How does a protein grip a patch of nonpolar side chains that is interrupted by hydroxyl groups and edged with charges? It must cover the greasy surface without stranding polar groups away from water. That is the problem at this mostly helical site on an anti-sigma factor antagonist from the Terrabacteria group.

Target sequence: MSLSHEIRRRDDVVEIVLSGRIDRDAAAALEEAGIAASEGPPASMLLDFSGVDYINSTGIALIVALLARARAQRIAVRATGLTEHYRHIFDITRLSDFIEIVQPTPS

Starting minibinder, 65 residues: SDDEIVKRFKNALDALIEIDPDLSKEDRIFMHEQISELFRELPKDMPEESRKNIDKQFEEIKKEL

This is the structural model for those sequences.
Amino acid sequence: MSLSHEIRRRDDVVEIVLSGRIDRDAAAALEEAGIAASEGPPASMLLDFSGVDYINSTGIALIVALLARARAQRIAVRATGLTEHYRHIFDITRLSDFIEIVQPTPS
Amino acid sequence: SDDEIVKRFKNALDALIEIDPDLSKEDRIFMHEQISELFRELPKDMPEESRKNIDKQFEEIKKEL
Repeated sequence: MSLSHEIRRRDDVVEIVLSGRIDRDAAAALEEAGIAASEGPPASMLLDFSGVDYINSTGIALIVALLARARAQRIAVRATGLTEHYRHIFDITRLSDFIEIVQPTPS
Repeated sequence: SDDEIVKRFKNALDALIEIDPDLSKEDRIFMHEQISELFRELPKDMPEESRKNIDKQFEEIKKEL
């Protein structure tokens, strides 16, 4: 199982659409995605987790590394598509202090 | 302050270890390395003496993993 990503750019926002698993094996994919998404640089970066079905502690540490790189370039980081379970994990690990979690509103 | 930065770092690391208590020492060191980069980038105008102190305390925590 591996992680794949797609990068979408609109104006000064870059979206990283993630699919698969975020564990230690995702290190190269996340680094590659973070480097590519930071070119420009954009004003903000949106991580879309809707296609992600597994995240463990080493995976969260990799997300922290991506966040560190983005913050060094003054890129604001937002997240969407988290399940309630992973939203809770982001809260207890305090990642939500550094990443704004955005949820779509019902229409 | 130096103490607050170190405290926030340790709290974040402890929370991740608590989620996955069966992590190997190698994985805990890997997490330490990734998280420490975030906390080193937070203060931009930190005095050199404070940065050395923070780095020293991060290394002490690493030795306990």

The binder meets the site with its first two helices and the loop between them. All structures and binding changes here are computed by a predictive model, not measured.

## Design 1: positions 16 and 39

The binder receives arginine in place of Leu16 and glutamate in place of Phe39. Leu16, in the first helix, rests against the target's Ser57, Ile60 and Thr93, with a backbone hydrogen bond to Ser57. Phe39, in the second helix, has no consistent target contact.

Predicted affinity is far lower than for the starting design, and the binder cannot be placed reliably. Burying a charge beside Ile60 is a plausible cause, although either substitution could contribute.

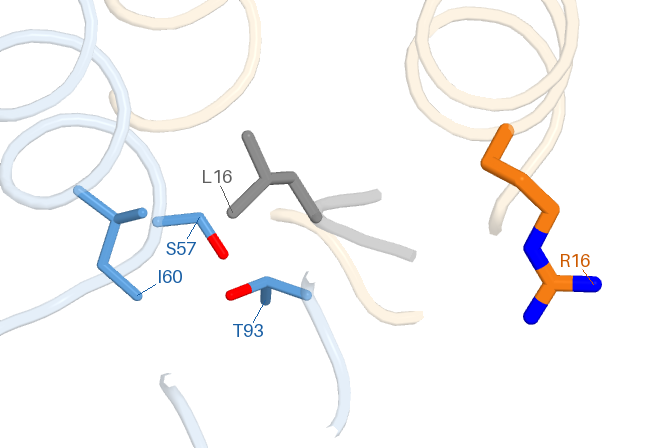
Arginine in place of Leu16, overlaid on the earlier pose, with the old side chain gray, the new one orange, and target Ser57, Ile60 and Thr93 blue. Here and below, any dashes link polar atoms that lie close in one sampled model; a bond that most other predictions lack is treated as absent in the text.

## Design 2: position 16

The starting design now takes isoleucine in place of Leu16, at the same contact with target Ser57, Ile60 and Thr93.

This is predicted to impair binding, and again the pose is uncertain. Isoleucine matches leucine in size but branches closer to the backbone, so shape probably matters here as well as greasiness.

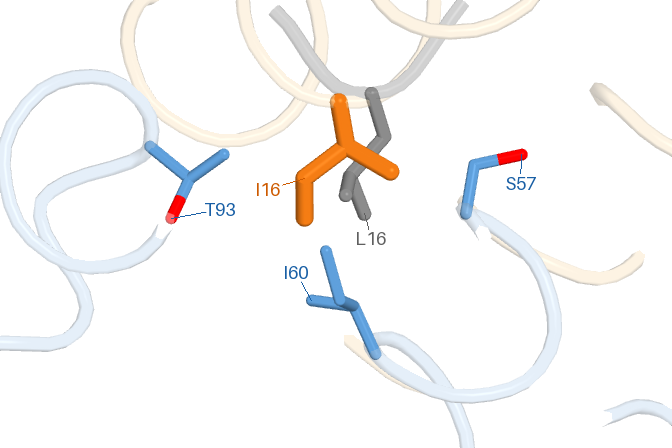
Isoleucine in place of Leu16, with target Ser57, Ile60 and Thr93.

## Design 3: position 12

Methionine in place of Ala12 lengthens a first-helix side chain that only grazes the target's Thr93.

The result is expected to be a much stronger binder and becomes the best design so far. Met12 reaches target Val64, while the binder's Arg8, Gln34 and Ile35 gain contacts with Phe98, Leu62 and Ala61, respectively. The flexible, nonpolar chain may fill space that alanine leaves empty and help both helices settle.

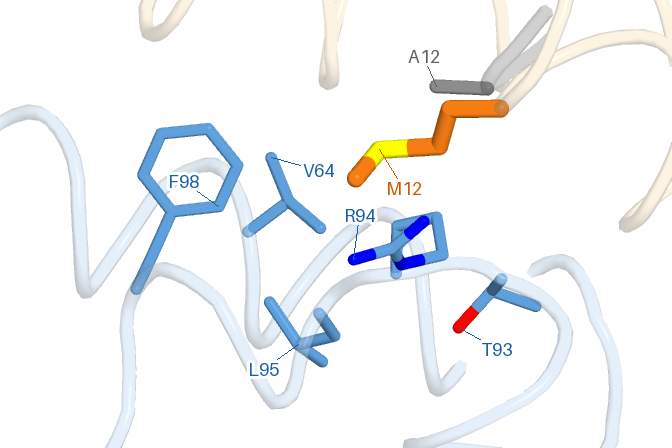
Methionine in place of Ala12, with target Val64, Thr93, Arg94, Leu95 and Phe98.

## Design 4: positions 15 and 37

This design pairs threonine in place of Ala15 with lysine in place of Glu37. Ala15 touches the target's Thr93, and Glu37, in the second helix, forms a salt bridge with its Arg69.

Together they are predicted to stabilize the complex, and both are carried forward. Thr15 touches Ile92 as well as Thr93, whereas Lys37 loses the bridge and merely brushes Ala65 and Ala68. Met12 also loses its Val64 contact. Threonine's extra packing may outweigh these losses, but neither substitution is tested alone.

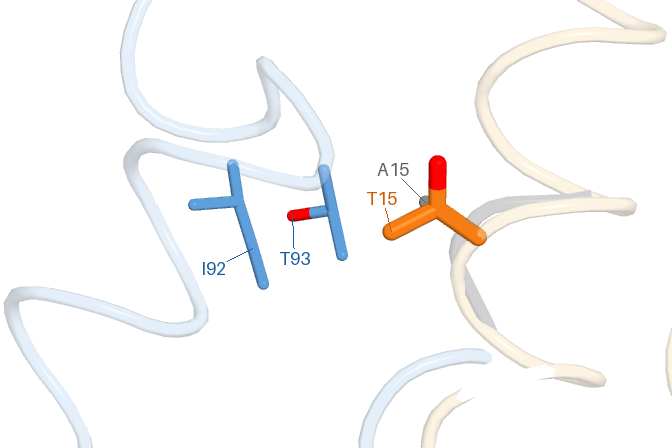
Threonine in place of Ala15, with target Ile92 and Thr93.

## Design 5: positions 31 and 34

The second helix takes histidine in place of Met31 and tyrosine in place of Gln34. Met31 lies against target Ser57, Thr58 and Ala61, and Gln34 against Ala61, Leu62 and Ala65.

This is a poorer predicted binder than the best design so far. Both rings keep those neighbors, and His31 adds hydrogen bonding to Thr58. However, binder Leu16 loses its Ser57 hydrogen bond and Thr93 contact, and Asp27 leaves Thr58. The rigid rings may nudge the binder out of position.

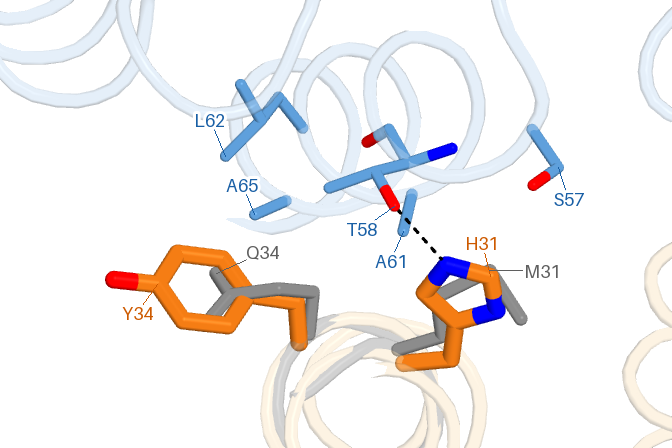
Tyrosine in place of Gln34 and histidine in place of Met31, with target Ser57, Thr58, Ala61, Leu62 and Ala65.

## Design 6: position 26

Arginine in place of Glu26 reverses the charge of a second-helix residue that leans on the target's Arg24 and forms a salt bridge with it.

Predicted affinity is about the same, and Glu26 stays. Arg26 still lies against Arg24 despite their like charges, perhaps because surrounding water screens the repulsion.

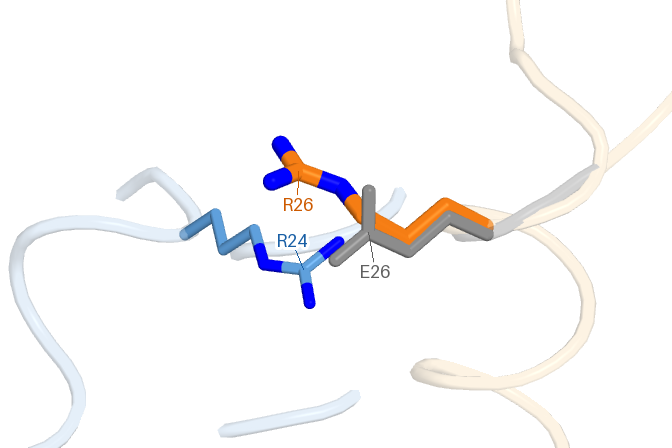
Arginine in place of Glu26, with target Arg24.

## Design 7: position 26 again

Aspartate in place of Glu26 keeps the charge that pairs with target Arg24 but shortens its reach.

Binding is predicted to be essentially unchanged, so the substitution is set aside. Asp26 hardly reaches Arg24, and the salt bridge disappears. Together with the charge reversal, this suggests that the bridge contributes little.

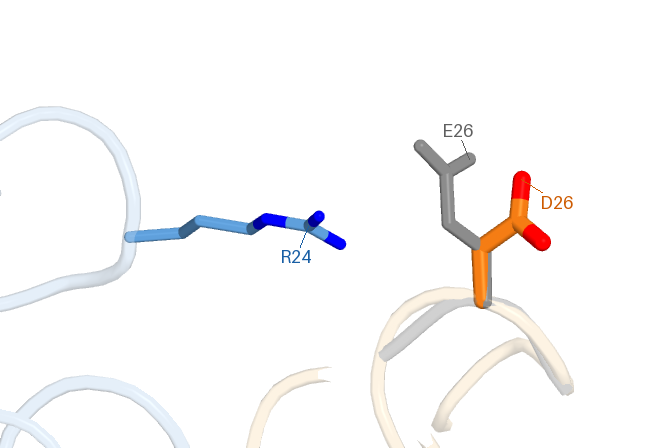
Aspartate in place of Glu26, with target Arg24.

## Design 8: position 39

Next comes serine in place of Phe39, whose ring meets the target's Phe98 in the best design so far.

The substitution is predicted to destabilize the complex. Ser39 makes no lasting target contact, and binder Leu42 also loses Phe98. Uncovering that aromatic ring probably costs more than is gained as Met12 reaches target Val64 and Glu41 reaches Arg71.

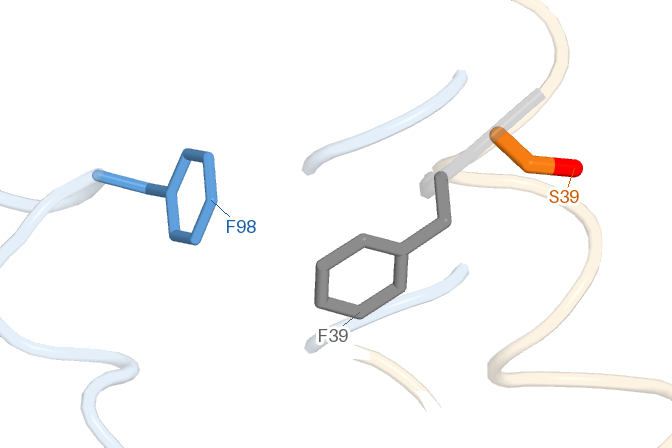
Serine in place of Phe39, with target Phe98.

## Design 9: positions 16 and 30

Here the binder has tyrosine in place of both Leu16 and Phe30. Leu16 sits among target Ser57, Ile60 and Thr93, while Phe30, in the second helix, covers Arg24, Thr58 and Leu62.

This is expected to be a much weaker binder. Tyr16 gains a hydrogen bond to Thr93 but loses packing against Ser57, and Tyr30 shifts to Ala61 and Leu62. Although some contacts form elsewhere, the binder's Thr15 and Ile19 both leave Ile92. A bulky ring at position 16 may lift the first helix, though Tyr30 could share responsibility.

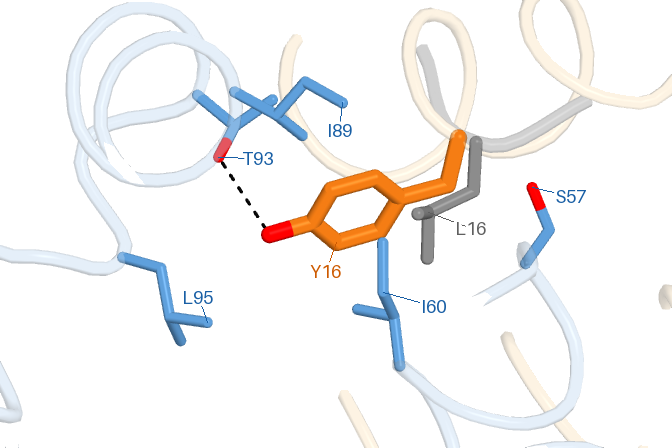
Tyrosine in place of Leu16, with target Ser57, Ile60, Ile89, Thr93 and Leu95.

## Design 10: position 43

Valine in place of Pro43 alters the end of the second helix, where the proline has no regular contact with the target.

The substitution is predicted to improve binding and joins the best design so far. Val43 makes no steady contact either, but binder Glu41 now meets target Arg71 and Ala72, and Leu42 meets Arg71. Meanwhile Ile35 draws away from Ala61 and Val64, and Phe39 from Phe98. The effect seems indirect: proline lacks the backbone hydrogen used in helical bonding, so replacing it may let the helix end settle differently.

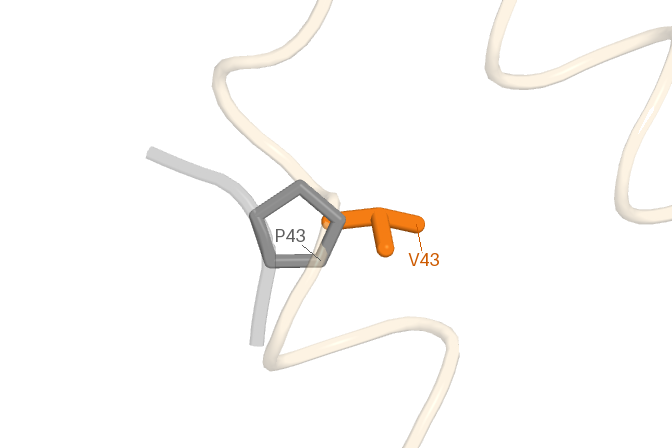
Valine in place of Pro43, with no target residue near enough to draw.

## Design 11: position 38

Phenylalanine in place of Leu38 enlarges a second-helix residue nestled against target Val64, Leu67, Ala68 and Phe98.

The two designs are comparable predicted binders, and leucine is retained. Phe38 touches the same residues, suggesting that this nonpolar patch has room for a ring but gains nothing from it.

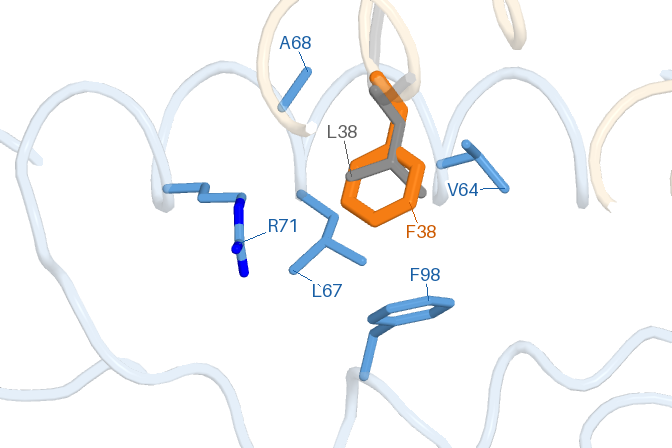
Phenylalanine in place of Leu38, with target Val64, Leu67, Ala68, Arg71 and Phe98.

## Design 12: positions 16 and 35

Glutamate in place of Leu16 comes with alanine in place of Ile35. Leu16 contacts target Ser57, Ile60 and Thr93, whereas Ile35, in the second helix, now only skims Ala61 and Val64.

Predicted affinity is sharply lower. Glu16 keeps the backbone hydrogen bond but packs against Ile60 alone, and Ala35 scarcely reaches Val64. Binder Gln34 also loses Leu62, and Glu41 loses Arg71. Stripping water from a carboxylate beside Ile60 is probably costly, though the effect of Ala35 cannot be separated.

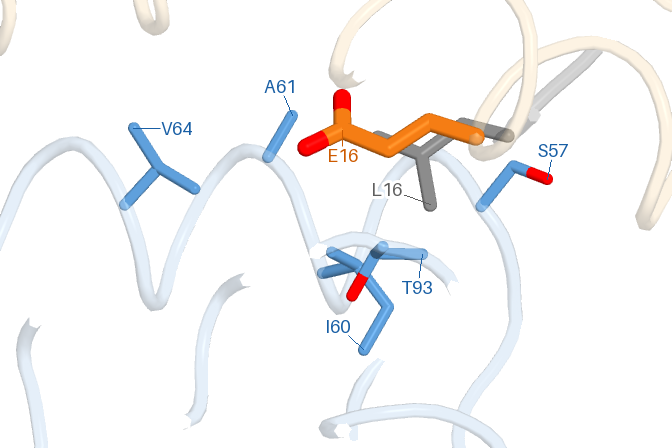
Glutamate in place of Leu16, with target Ser57, Ile60, Ala61, Val64 and Thr93.

## Design 13: position 23

The connecting loop takes phenylalanine in place of Leu23, which lightly touches the target's Ser57 and Thr58.

The complex is predicted to be about as stable as before, so Leu23 remains. The ring lies against target Asn56, Ser57 and Thr58, and binder Ile35 regains Ala61 and Val64, but Leu16 loses Thr93. These changes may cancel out.

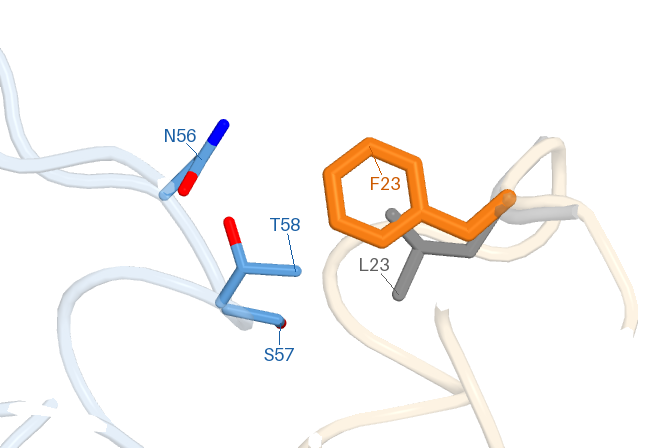
Phenylalanine in place of Leu23, with target Asn56, Ser57 and Thr58.

## Design 14: positions 16 and 38

This design has phenylalanine in place of Leu16 and proline in place of Leu38. The first leucine faces target Ser57, Ile60 and Thr93, and the second faces Val64, Leu67, Ala68 and Phe98.

The pair is predicted to impair binding severely. Phe16 trades packing against Ser57 for Ala61 and Val64, Pro38 loses Leu67 and Phe98, and the salt bridge from binder Arg8 to target Asp97 breaks. Proline probably distorts the second helix and the ring may crowd the first, but their shares are unknown.

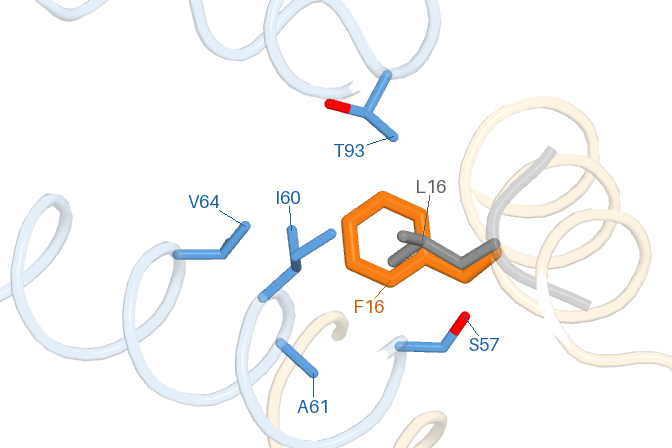
Phenylalanine in place of Leu16, with target Ser57, Ile60, Ala61, Val64 and Thr93.

## Design 15: positions 16 and 42

Isoleucine in place of Leu16 returns, now with alanine in place of Leu42. Leu16 adjoins target Ser57, Ile60 and Thr93, and Leu42, late in the second helix, touches Arg71 and Phe98.

This is a far poorer predicted binder. Ile16 keeps leucine's partners, but Ala42 barely reaches Arg71 and Phe98. Among other shifts, binder Asp27 and Met31 leave Thr58. Lost packing at position 42 may add to the penalty seen with isoleucine alone, which Ile16's own contacts do not explain.

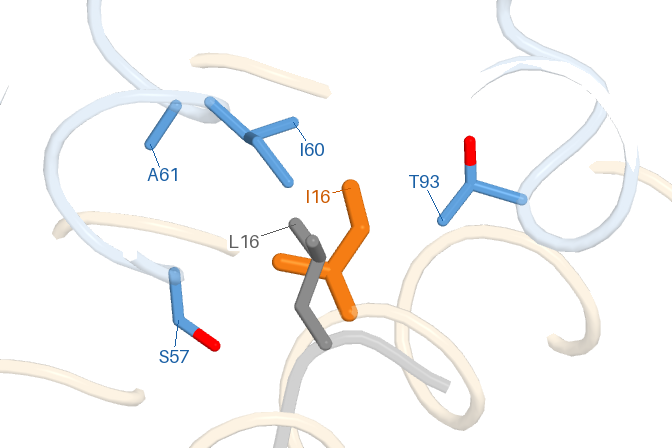
Isoleucine in place of Leu16, with target Ser57, Ile60, Ala61 and Thr93.

## Design 16: position 15

Leucine in place of Thr15 changes a first-helix residue that rests on the target's Ile92 and Thr93.

Predicted affinity hardly moves, and threonine is kept. Leu15 has the same partners, while binder Ile35 gains contact with Val64. Threonine's hydroxyl therefore seems dispensable.

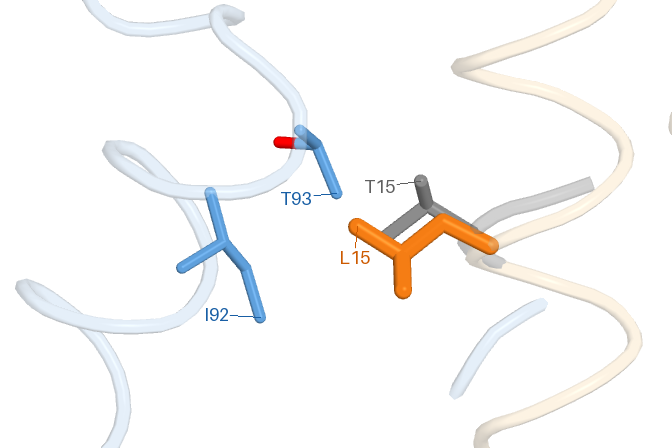
Leucine in place of Thr15, with target Ile92 and Thr93.

## Design 17: position 41

Glutamine in place of Glu41 removes the charge from a second-helix side chain lying along target Arg71 and Ala72.

The design is expected to bind about equally well and is not carried forward. Gln41 keeps both contacts and hydrogen-bonds to Arg71, while binder Leu42 loses touch with that arginine. A negative charge appears unnecessary here.

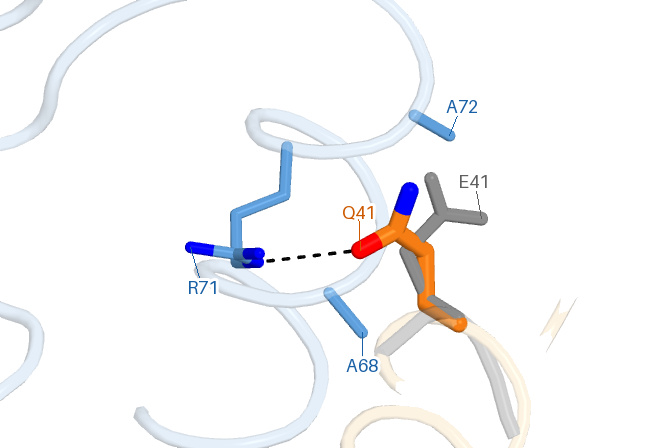
Glutamine in place of Glu41, with target Ala68, Arg71 and Ala72.

## What the predictions favor

The best overall is design 10, a far better predicted binder than the start. It carries methionine in place of Ala12, threonine in place of Ala15, lysine in place of Glu37 and valine in place of Pro43.

Final sequence: SDDEIVKRFKNMLDTLIEIDPDLSKEDRIFMHEQISKLFRELVKDMPEESRKNIDKQFEEIKKEL

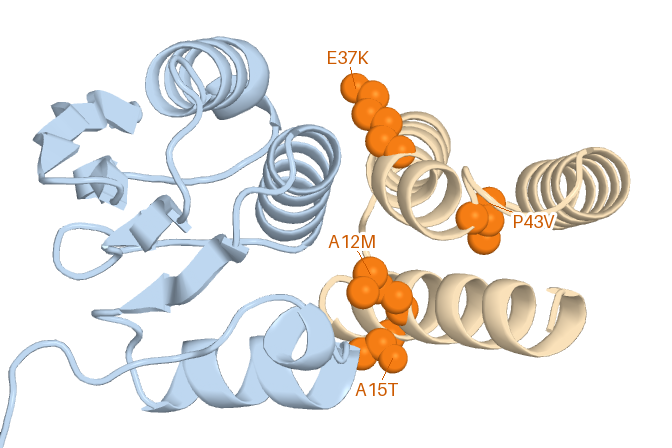
The final complex, with the target pale blue, the binder pale orange, and side chains that differ from the start as orange spheres.

On the binder's first helix, the predictions favor leucine at position 16, against target Ser57, Ile60 and Thr93. Every design replacing it fares worse, although only isoleucine is tested alone. Methionine is strongly preferred to alanine at 12, even though its Val64 contact does not persist. Threonine or leucine at 15 joins Ile19 in covering target Ile92.

On the second helix, they favor leucine or phenylalanine at 38, phenylalanine over serine at 39, and valine over proline at 43. Paired substitutions give more tentative support for keeping the nonpolar Phe30, Met31 and Leu42 and the flexible Gln34. Polar links from binder Arg8, Asp20 and Asp27 to target Asp97, Ser57 and Arg24, respectively, complete the modelled interface but are never varied. Positions 23, 26 and 41 tolerate the alternatives tried.

The predictions argue against charges or rings at 16, rings at 31 and 34 together, proline within the second helix, and small side chains facing target Phe98. Above all, they favor well-fitted nonpolar side chains on intact helices over extra hydrogen bonds that disturb that fit.